Designing a minibinder against a bacterial acyl-CoA thioesterase

A phenylalanine sat in a loop just beyond the end of a β-strand, offering its aromatic ring to any prospective partner. It belonged to the target, a bacterial acyl-CoA thioesterase, and the site around it also took in a helix and neighbouring loops. The binder was a 69-residue miniprotein with a helix and four strands.

Target sequence: MTSPSSPLPPSATETRMVDMVFPDQTNHYGTLFGGQALRLMDMSAFITASRYARRTVVTASSERVDFHTPVRQGQLVELVGRVVATGRTSLTVDVELYSEDLLSGARLLCTRGRFILVALDAERRPTAVPPLAPENQT

Starting binder: DVEEFIEDLLDFSGAPPKSDKRHRYRKGDDTIYVVRVKYEDGTRWEIIVTVDPDNRYRVRLRRLSEDDQ

Co-folded model of the target and the binder:
């Protein structure tokens, strides 16, 4: 595998996931555990980066994960992951986590974070990723 | 409660936590909690929780390698 450089179409930089919050994922007050929310966000970042780079990826770090608005049991959770920057071997994925009321459809941004992932080759060494196309940067 | 938040946060990896070390310090108006945690699957993480004056939490995590000992 030697040729990664093609720009991706705009929709290929974004991945959406929807899930339901069940009681065993919530604390005593019926709100989603922070660790569970973070786990979902890491998964969103992983999937988003994997689909963009078509490489094995690992999360190296995350930053600015805000835990201000809880998601409650019985709500849907939607995660939107978007590749917003690339380095030579790294990807930056912004992840937003929304709650959605199943009945009314009301939707609220609950948490967001920025994840740094590194692409790896078959020997698990850092490897180059496709550069982000100018159209995707606005 | 930041201590309860940190305990909840330790579940993020999916593996049971095995041990952790914690430090707390002030940086300007923020309180910084640094947690190094080892999980039963052998993975190790550094988790940094920043608590600002408005009681907002910001979290950073970094996976530790053998070289980070």
């Amino acid at each position: 595998m030697t040729s990664p450089s093609s720009p991706l179409p705009p929709s290929a930089t974004e991945t959406r996931m929807v899930d339901m919050v069940f009681p065993d994922q919530t604390n005593h007050y019926g709100t989603l555990f922070g660790g569970q929310a973070l786990r979902l966000m890491d998964m969103s970042a992983f999937i988003t980066a994997s689909r963009y780079a078509r490489r094995t990826v690992v999360t190296a770090s995350s930053e600015r994960v805000d835990f201000h608005t809880p998601v409650r049991q019985g709500q849907l959770v939607e995660l939107v992951g978007r590749v917003v920057a690339t380095g030579r071997t790294s990807l930056t994925v912004d992840v937003e986590l929304y709650s959605e009321d199943l009945l009314s459809g009301a939707r609220l941004l609950c948490t967001r974070g920025r994840f740094i992932l590194v692409a790896l080759d078959a020997e698990r060494r850092p490897t180059a990723v496709p550069p982000l196309a100018p159209e995707n940067q606005t | 409660d930041v201590e309860e938040f940190i305990e909840d946060l330790l579940d993020f990896s999916g593996a049971p936590p095995k041990s952790d070390k914690r430090h707390r310090y002030r940086k300007g108006d923020d309180t910084i909690y640094v947690v190094r945690v080892k999980y039963e699957d052998g993975t190790r993480w550094e988790i940094i929780v920043t608590v600002d004056p408005d009681n907002r939490y910001r979290v950073r995590l970094r996976r530790l390698s053998e070289d980070d000992q």

That phenylalanine was target F67. All structures and binding outcomes here were predicted, with no affinity experiments behind them. Every swap was made in the binder, and each variant was built from and compared with the best design so far, called the working design. At the outset, the binder could not be placed reliably on the target.

1. F5→N, L9→Q and F12→T in the helix, with R58→K in the fourth strand, underperformed in silico. Neither version had a dependable binding mode, so contacts could not explain the result. Trading hydrophobic helix residues for polar ones may have removed useful surface, but the swaps could not be judged separately.

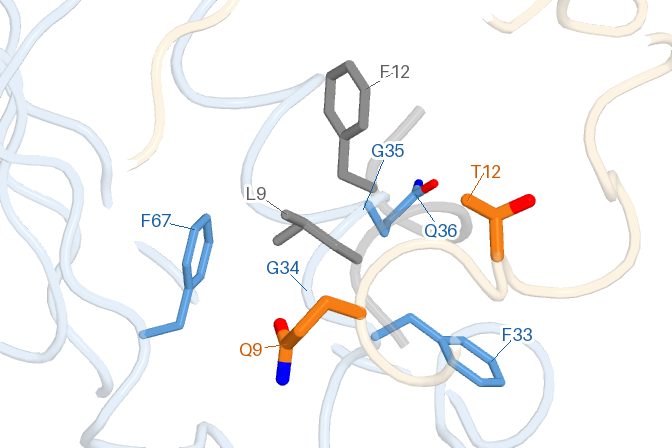
F12→T and L9→Q near target F33, G34, G35 and F67, with the old binder overlaid on the new pose, old side chains gray, new ones orange and target residues blue. Throughout, dashed lines are the polar contacts of just the one model drawn; only those that persist from model to model count as bonds in the text.

2. F5→Y, alone in the helix, was predicted to be damaging. The swap kept the aromatic ring and added only a hydroxyl group. With the binder's position uncertain before and after, no particular contact could be blamed.

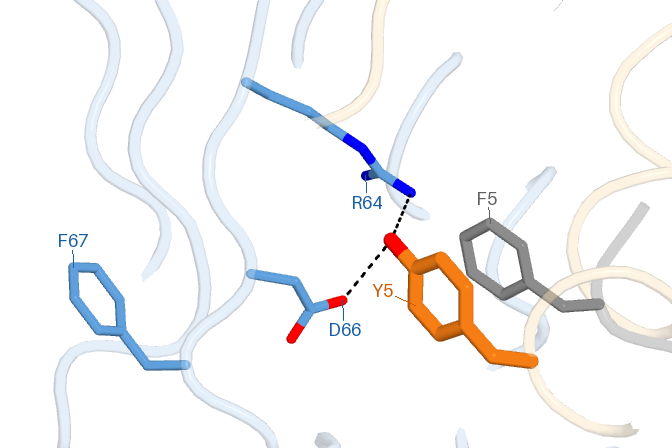
F5→Y with target R64, D66 and F67.

3. With L61→Q in the fourth strand, the variant was expected to be a weaker binder. An amide replaced a branched hydrocarbon, suggesting that this position preferred a nonpolar side chain, although there was no trustworthy complex in which to check.

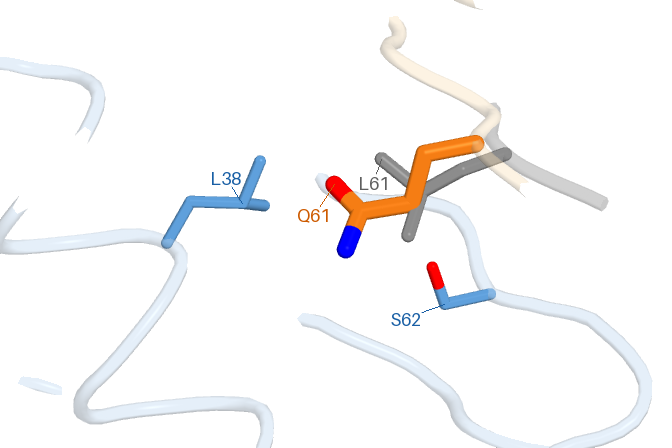
L61→Q beside target L38 and S62.

4. D8→N and L9→D in the helix, G14→A in the following loop and R58→Y in the fourth strand together underperformed in silico. The helix's negative charge moved along by one position, at the cost of a leucine. Docking remained unresolved, leaving the cause unknown.

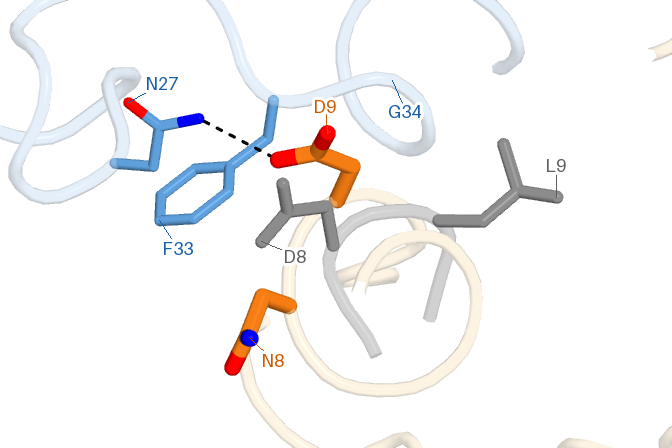
L9→D and D8→N near target N27, F33 and G34, with the old binder overlaid on the new pose.

5. Pairing F5→Y in the helix with V59→A in the fourth strand was predicted to be damaging. Again there were no reliable contacts to compare. The tyrosine had already fared poorly alone, so this said little about shortening the valine.

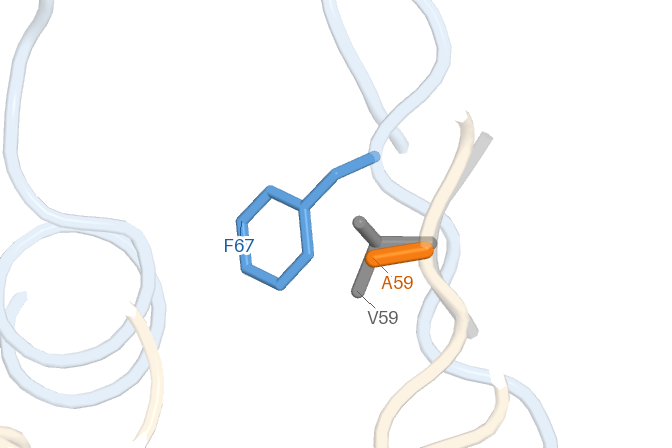
V59→A near target F67, with the old binder overlaid on the new pose.

6. The variant combining helix swap F5→L, loop swap G14→Q and fourth-strand swaps V59→A and R63→F was expected to be a weaker binder. Nonpolar bulk was removed in some places and added in another, without yielding a credible binding mode. The starting sequence remained the working design.

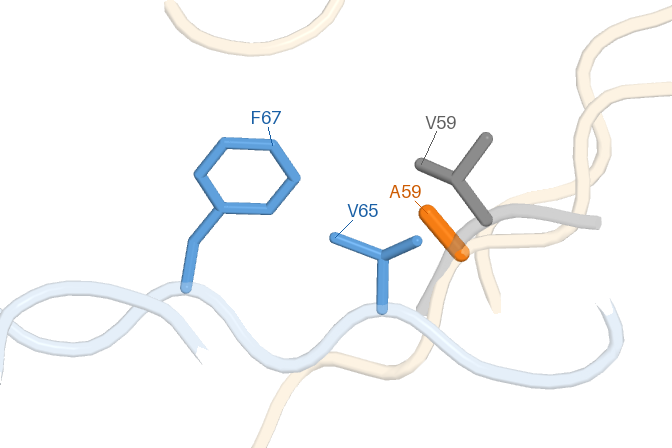
V59→A beside target V65 and F67.

7. D8→S, a single swap in the helix, outperformed the working design in silico. A well-defined complex now emerged, in which binder S8 rested against target F33 and hydrogen-bonded to the backbone of target G35. A small, neutral hydroxyl plausibly suited this close approach to the start of the target helix better than a carboxylate, which is costly to strip of water. The serine was carried forward.

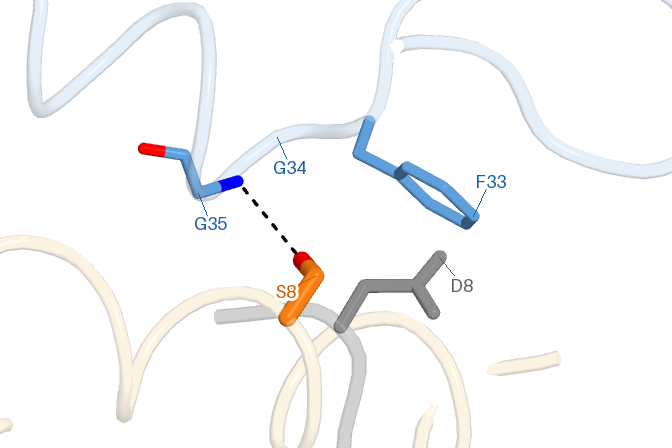
D8→S with target F33, G34 and G35.

8. L9→V in the helix and Y57→P in the fourth strand were together predicted to be damaging. Previously, binder L9 had brushed target G34, G35 and L38, while binder Y57 had joined target F67 through a backbone hydrogen bond. The variant could no longer be placed with confidence. Neither swap could be singled out, and the pair was dropped.

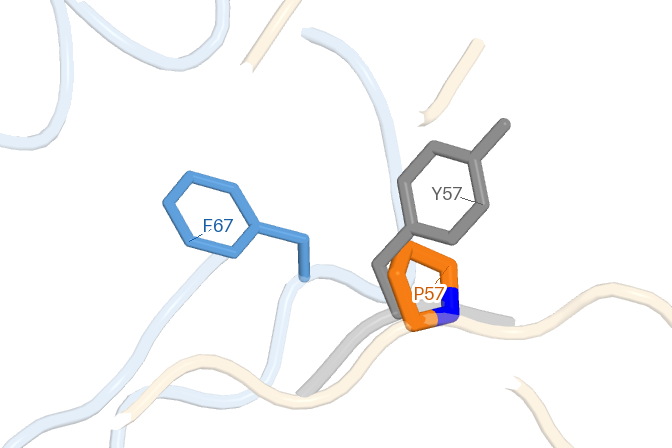
Y57→P near target F67, with the variant overlaid on the earlier design's pose.

9. I32→V in the second strand, with N55→G, Y57→P and R58→S in the fourth, gave a variant expected to be a much stronger binder. Binder positions 32 and 55 made no lasting target contact before or after. P57 kept the backbone bond to target F67, presumably through its carbonyl, since proline has no amide hydrogen. Binder R58 had formed a salt bridge with target D66 but had also pressed against the like-charged target R64. The serine nestled against both, and binder R60 gained contact with target R64. Relief of crowding and repulsion may have outweighed the lost salt bridge, though no swap was isolated. All four entered the working design.

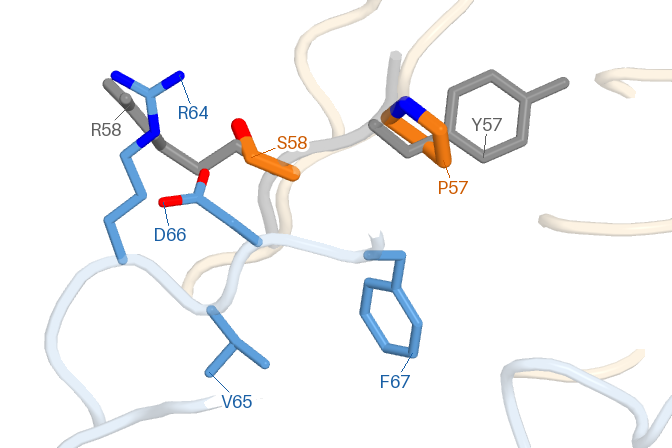
R58→S and Y57→P along target R64, V65, D66 and F67.

10. Tried again in the helix of this working design, F5→Y underperformed severely in silico. The phenylalanine had fitted against target G34 and F67, whereas the tyrosine only grazed F67. Binder S8 also lost its hydrogen bond to target G35. New contacts, from binder L9 to target G34 and from binder R56 to target H68, did not compensate. The hydroxyl probably lacked room in this snug, nonpolar spot and nudged the helix aside.

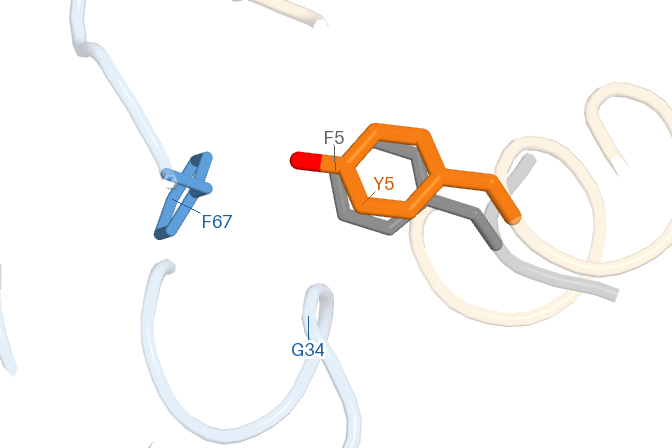
F5→Y with target G34 and F67.

11. The combination of F12→Y in the helix and V59→Y in the fourth strand was predicted to be highly damaging. Binder F12 had leaned on target L38, while binder V59 had paired its backbone with target V65 and set its side chain against target F67. With both tyrosines present, no dependable complex remained. Added bulk or polarity at either nonpolar contact could have been responsible.

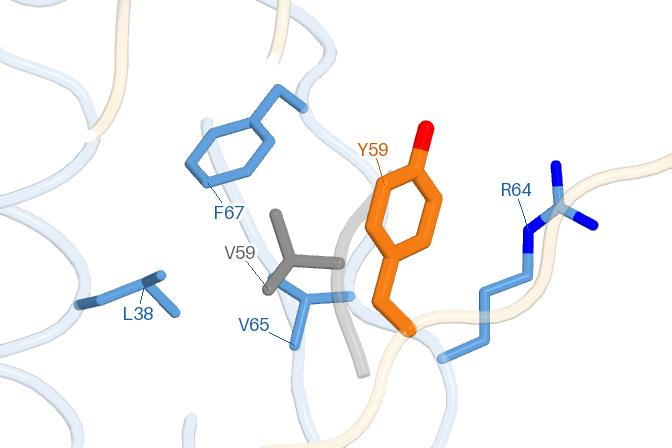
V59→Y among target L38, R64, V65 and F67.

12. E4→L in the helix, with V59→T, L61→I and R63→K in the fourth strand, was expected to make a far weaker binder. Binder E4 had only skimmed target N27 and F33. Binder V59, L61 and R63, however, had formed backbone bonds with target V65, S62 and A60 respectively, and L61 had also lain against target L38. The binding mode became uncertain. Although the strand swaps looked conservative, their combined changes in polarity and shape may have disturbed the pairing.

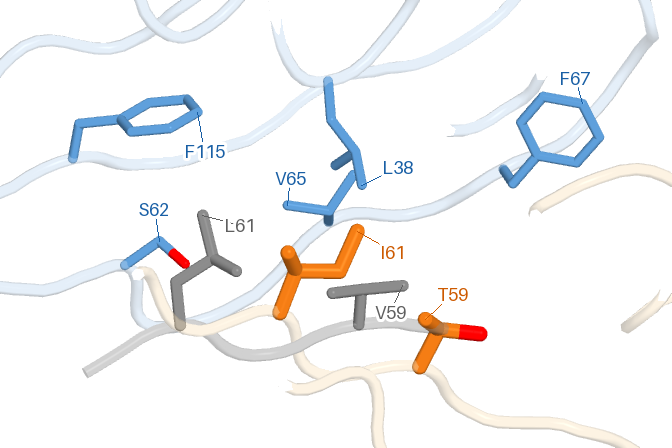
L61→I and V59→T with target L38, S62, V65, F67 and F115.

13. Helix swaps E4→P and F12→L, joined by fourth-strand swaps S58→T and R60→E, underperformed by a wide margin in silico. Binder E4 had lightly touched target N27 and F33, and binder F12 had met target L38. Binder S58 had contacted target R64 and D66, with binder R60 also against R64. None of these contacts could be established afterwards. Glutamate might have seemed a natural partner for target R64, but any benefit was hidden among the other changes, including a proline that could have strained the helix.

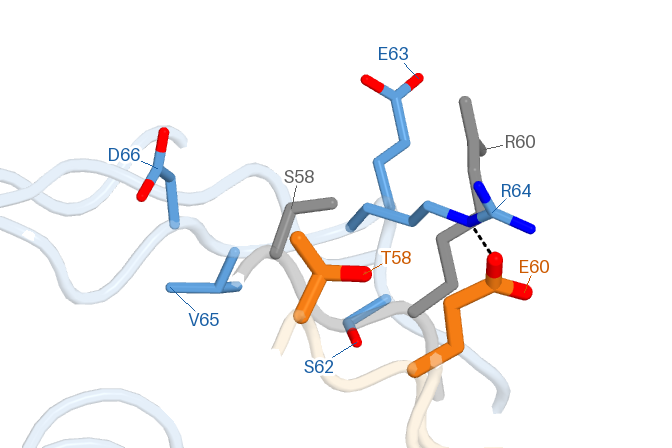
S58→T and R60→E along target S62 to D66.

14. L9→V and D11→S, both in the helix, were predicted to be advantageous. Binder V9 kept the leucine's light contact with target G35 and L38, but not with G34. Binder S11 brushed target Q36 as well as R39, which the aspartate had already reached. Elsewhere, binder F12 gained contact with target D42, and binder R56 with target H68. Smaller side chains may have let the helix settle more favourably, and both were kept. L9→V and Y57→P, unfavourable together in variant 8, now coexisted in the working design, showing how much the surrounding sequence could matter.

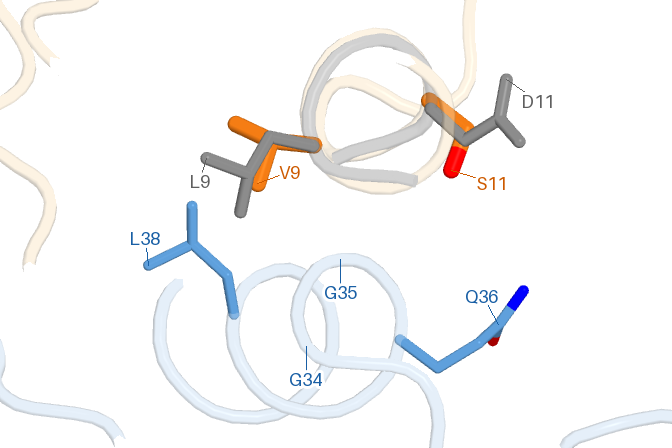
L9→V and D11→S beside target G34, G35, Q36 and L38.

15. R24→V in the first strand was predicted to be tolerated, with essentially no change. Neither side chain engaged the target consistently. The contact between binder F12 and target D42 disappeared, suggesting that it contributed little. The working design kept its arginine.

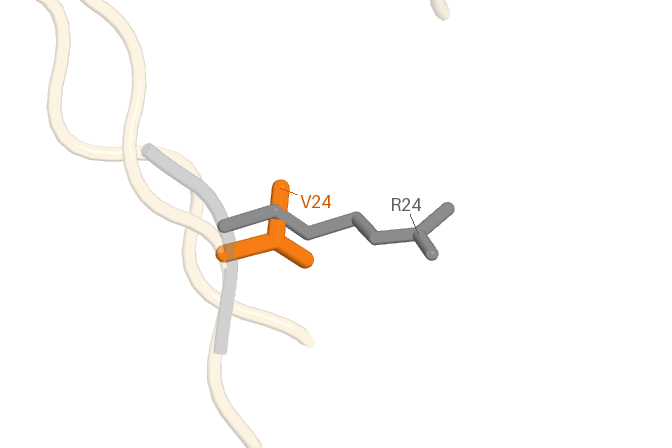
R24→V, with no target residue close enough to be drawn.

16. With S13→N in the loop after the helix and K21→R in the first strand, the variant performed about equally in silico. The asparagine just reached target D42, where the serine had made no persistent contact, and binder position 21 still had no regular partner. Such peripheral changes apparently mattered little, and neither was adopted.

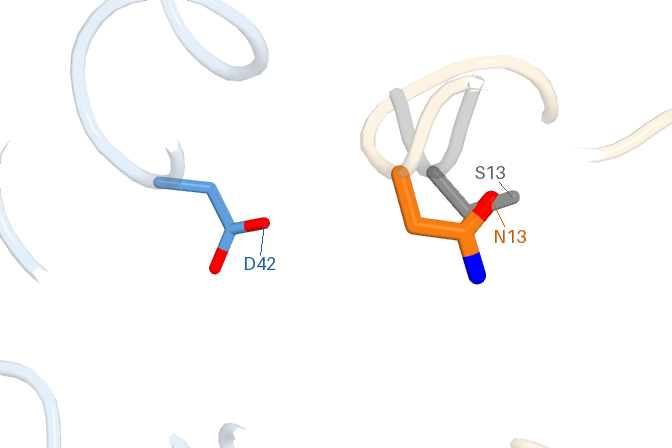
S13→N near target D42.

17. P57→L and R63→D, both in the fourth strand, were expected to give a weaker binder. Binder L57 retained the backbone bond to target F67. Binder D63 preserved both the backbone bond and the close contact with target A60, while ending the arginine's like-charge encounter with target R124. The contacts therefore did not explain the decline, and the working design stood.

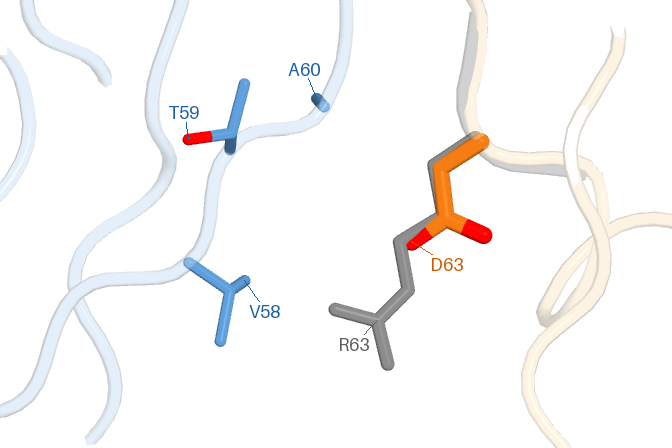
R63→D beside target V58, T59 and A60.

18. S8→M and F12→Y in the helix, with R60→Q and R63→V in the fourth strand, were predicted to be severely damaging. The original binder residues had met target F33 and G35 (S8), L38 and D42 (F12), R64 (R60) and A60 (R63). The variant had no reliable placement. Methionine was larger than serine and lacked its hydroxyl, making it a plausible culprit, but the other swaps could have contributed.

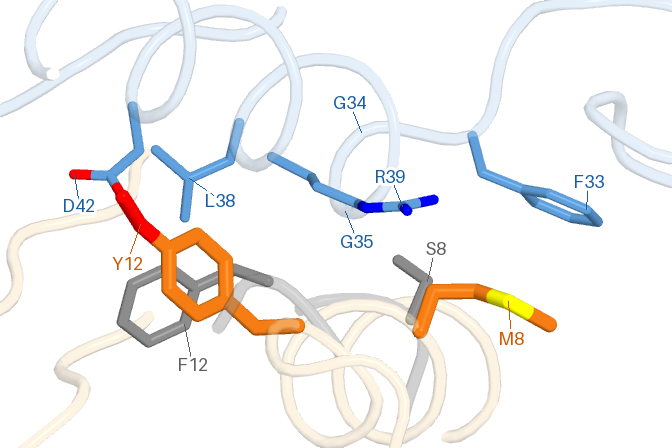
F12→Y and S8→M with target F33, G34, G35, L38, R39 and D42.

The best design overall was variant 14, which carried D8→S, L9→V, D11→S, I32→V, N55→G, Y57→P and R58→S. It was expected to be a far stronger binder than the start, and its interface was modelled with confidence.

Final binder: DVEEFIESVLSFSGAPPKSDKRHRYRKGDDTVYVVRVKYEDGTRWEIIVTVDPDGRPSVRLRRLSEDDQ

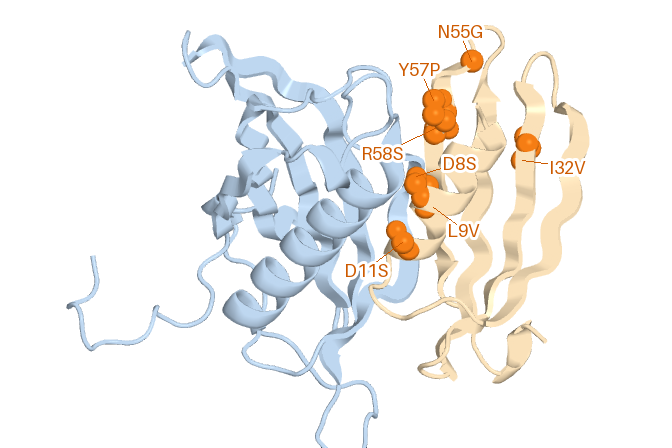
The whole final complex, with the target pale blue, the binder pale orange and side chains that differ from the start shown as orange spheres.

The predictions favoured a binder that paired a strand with the target's strand and laid a helix alongside. Binder P57, V59, L61 and R63 supplied backbone bonds to target F67, V65, S62 and A60. Nonpolar side chains accompanied this pairing, with binder V59 against target F67, binder L61 against target L38 and binder W45 against target T59. Small, neutral serine at binder position 58 was compatible with the opposing charges of target R64 and D66, while binder R56 and R60 lay against target H68 and R64.

In the binder helix, the clearest predicted preferences were serine at position 8, meeting target F33 and the G35 backbone, and phenylalanine at position 5, against target G34 and F67. Binder F12 covered target L38 and binder E4 rested on target F33. Smaller residues at positions 9 and 11 were favoured as a pair.

The predictions argued against tyrosine at binder position 5, aspartate at 8 and, less securely, glutamine at 61. Every variant that replaced binder F12, V59 or R63 also underperformed, though always with other swaps present. Charge matching alone was a poor guide, since one predicted gain gave up a salt bridge and one predicted loss removed a like-charge pairing. Above all, the models favoured intact strand pairing and a close helix fit at target F33 to G35.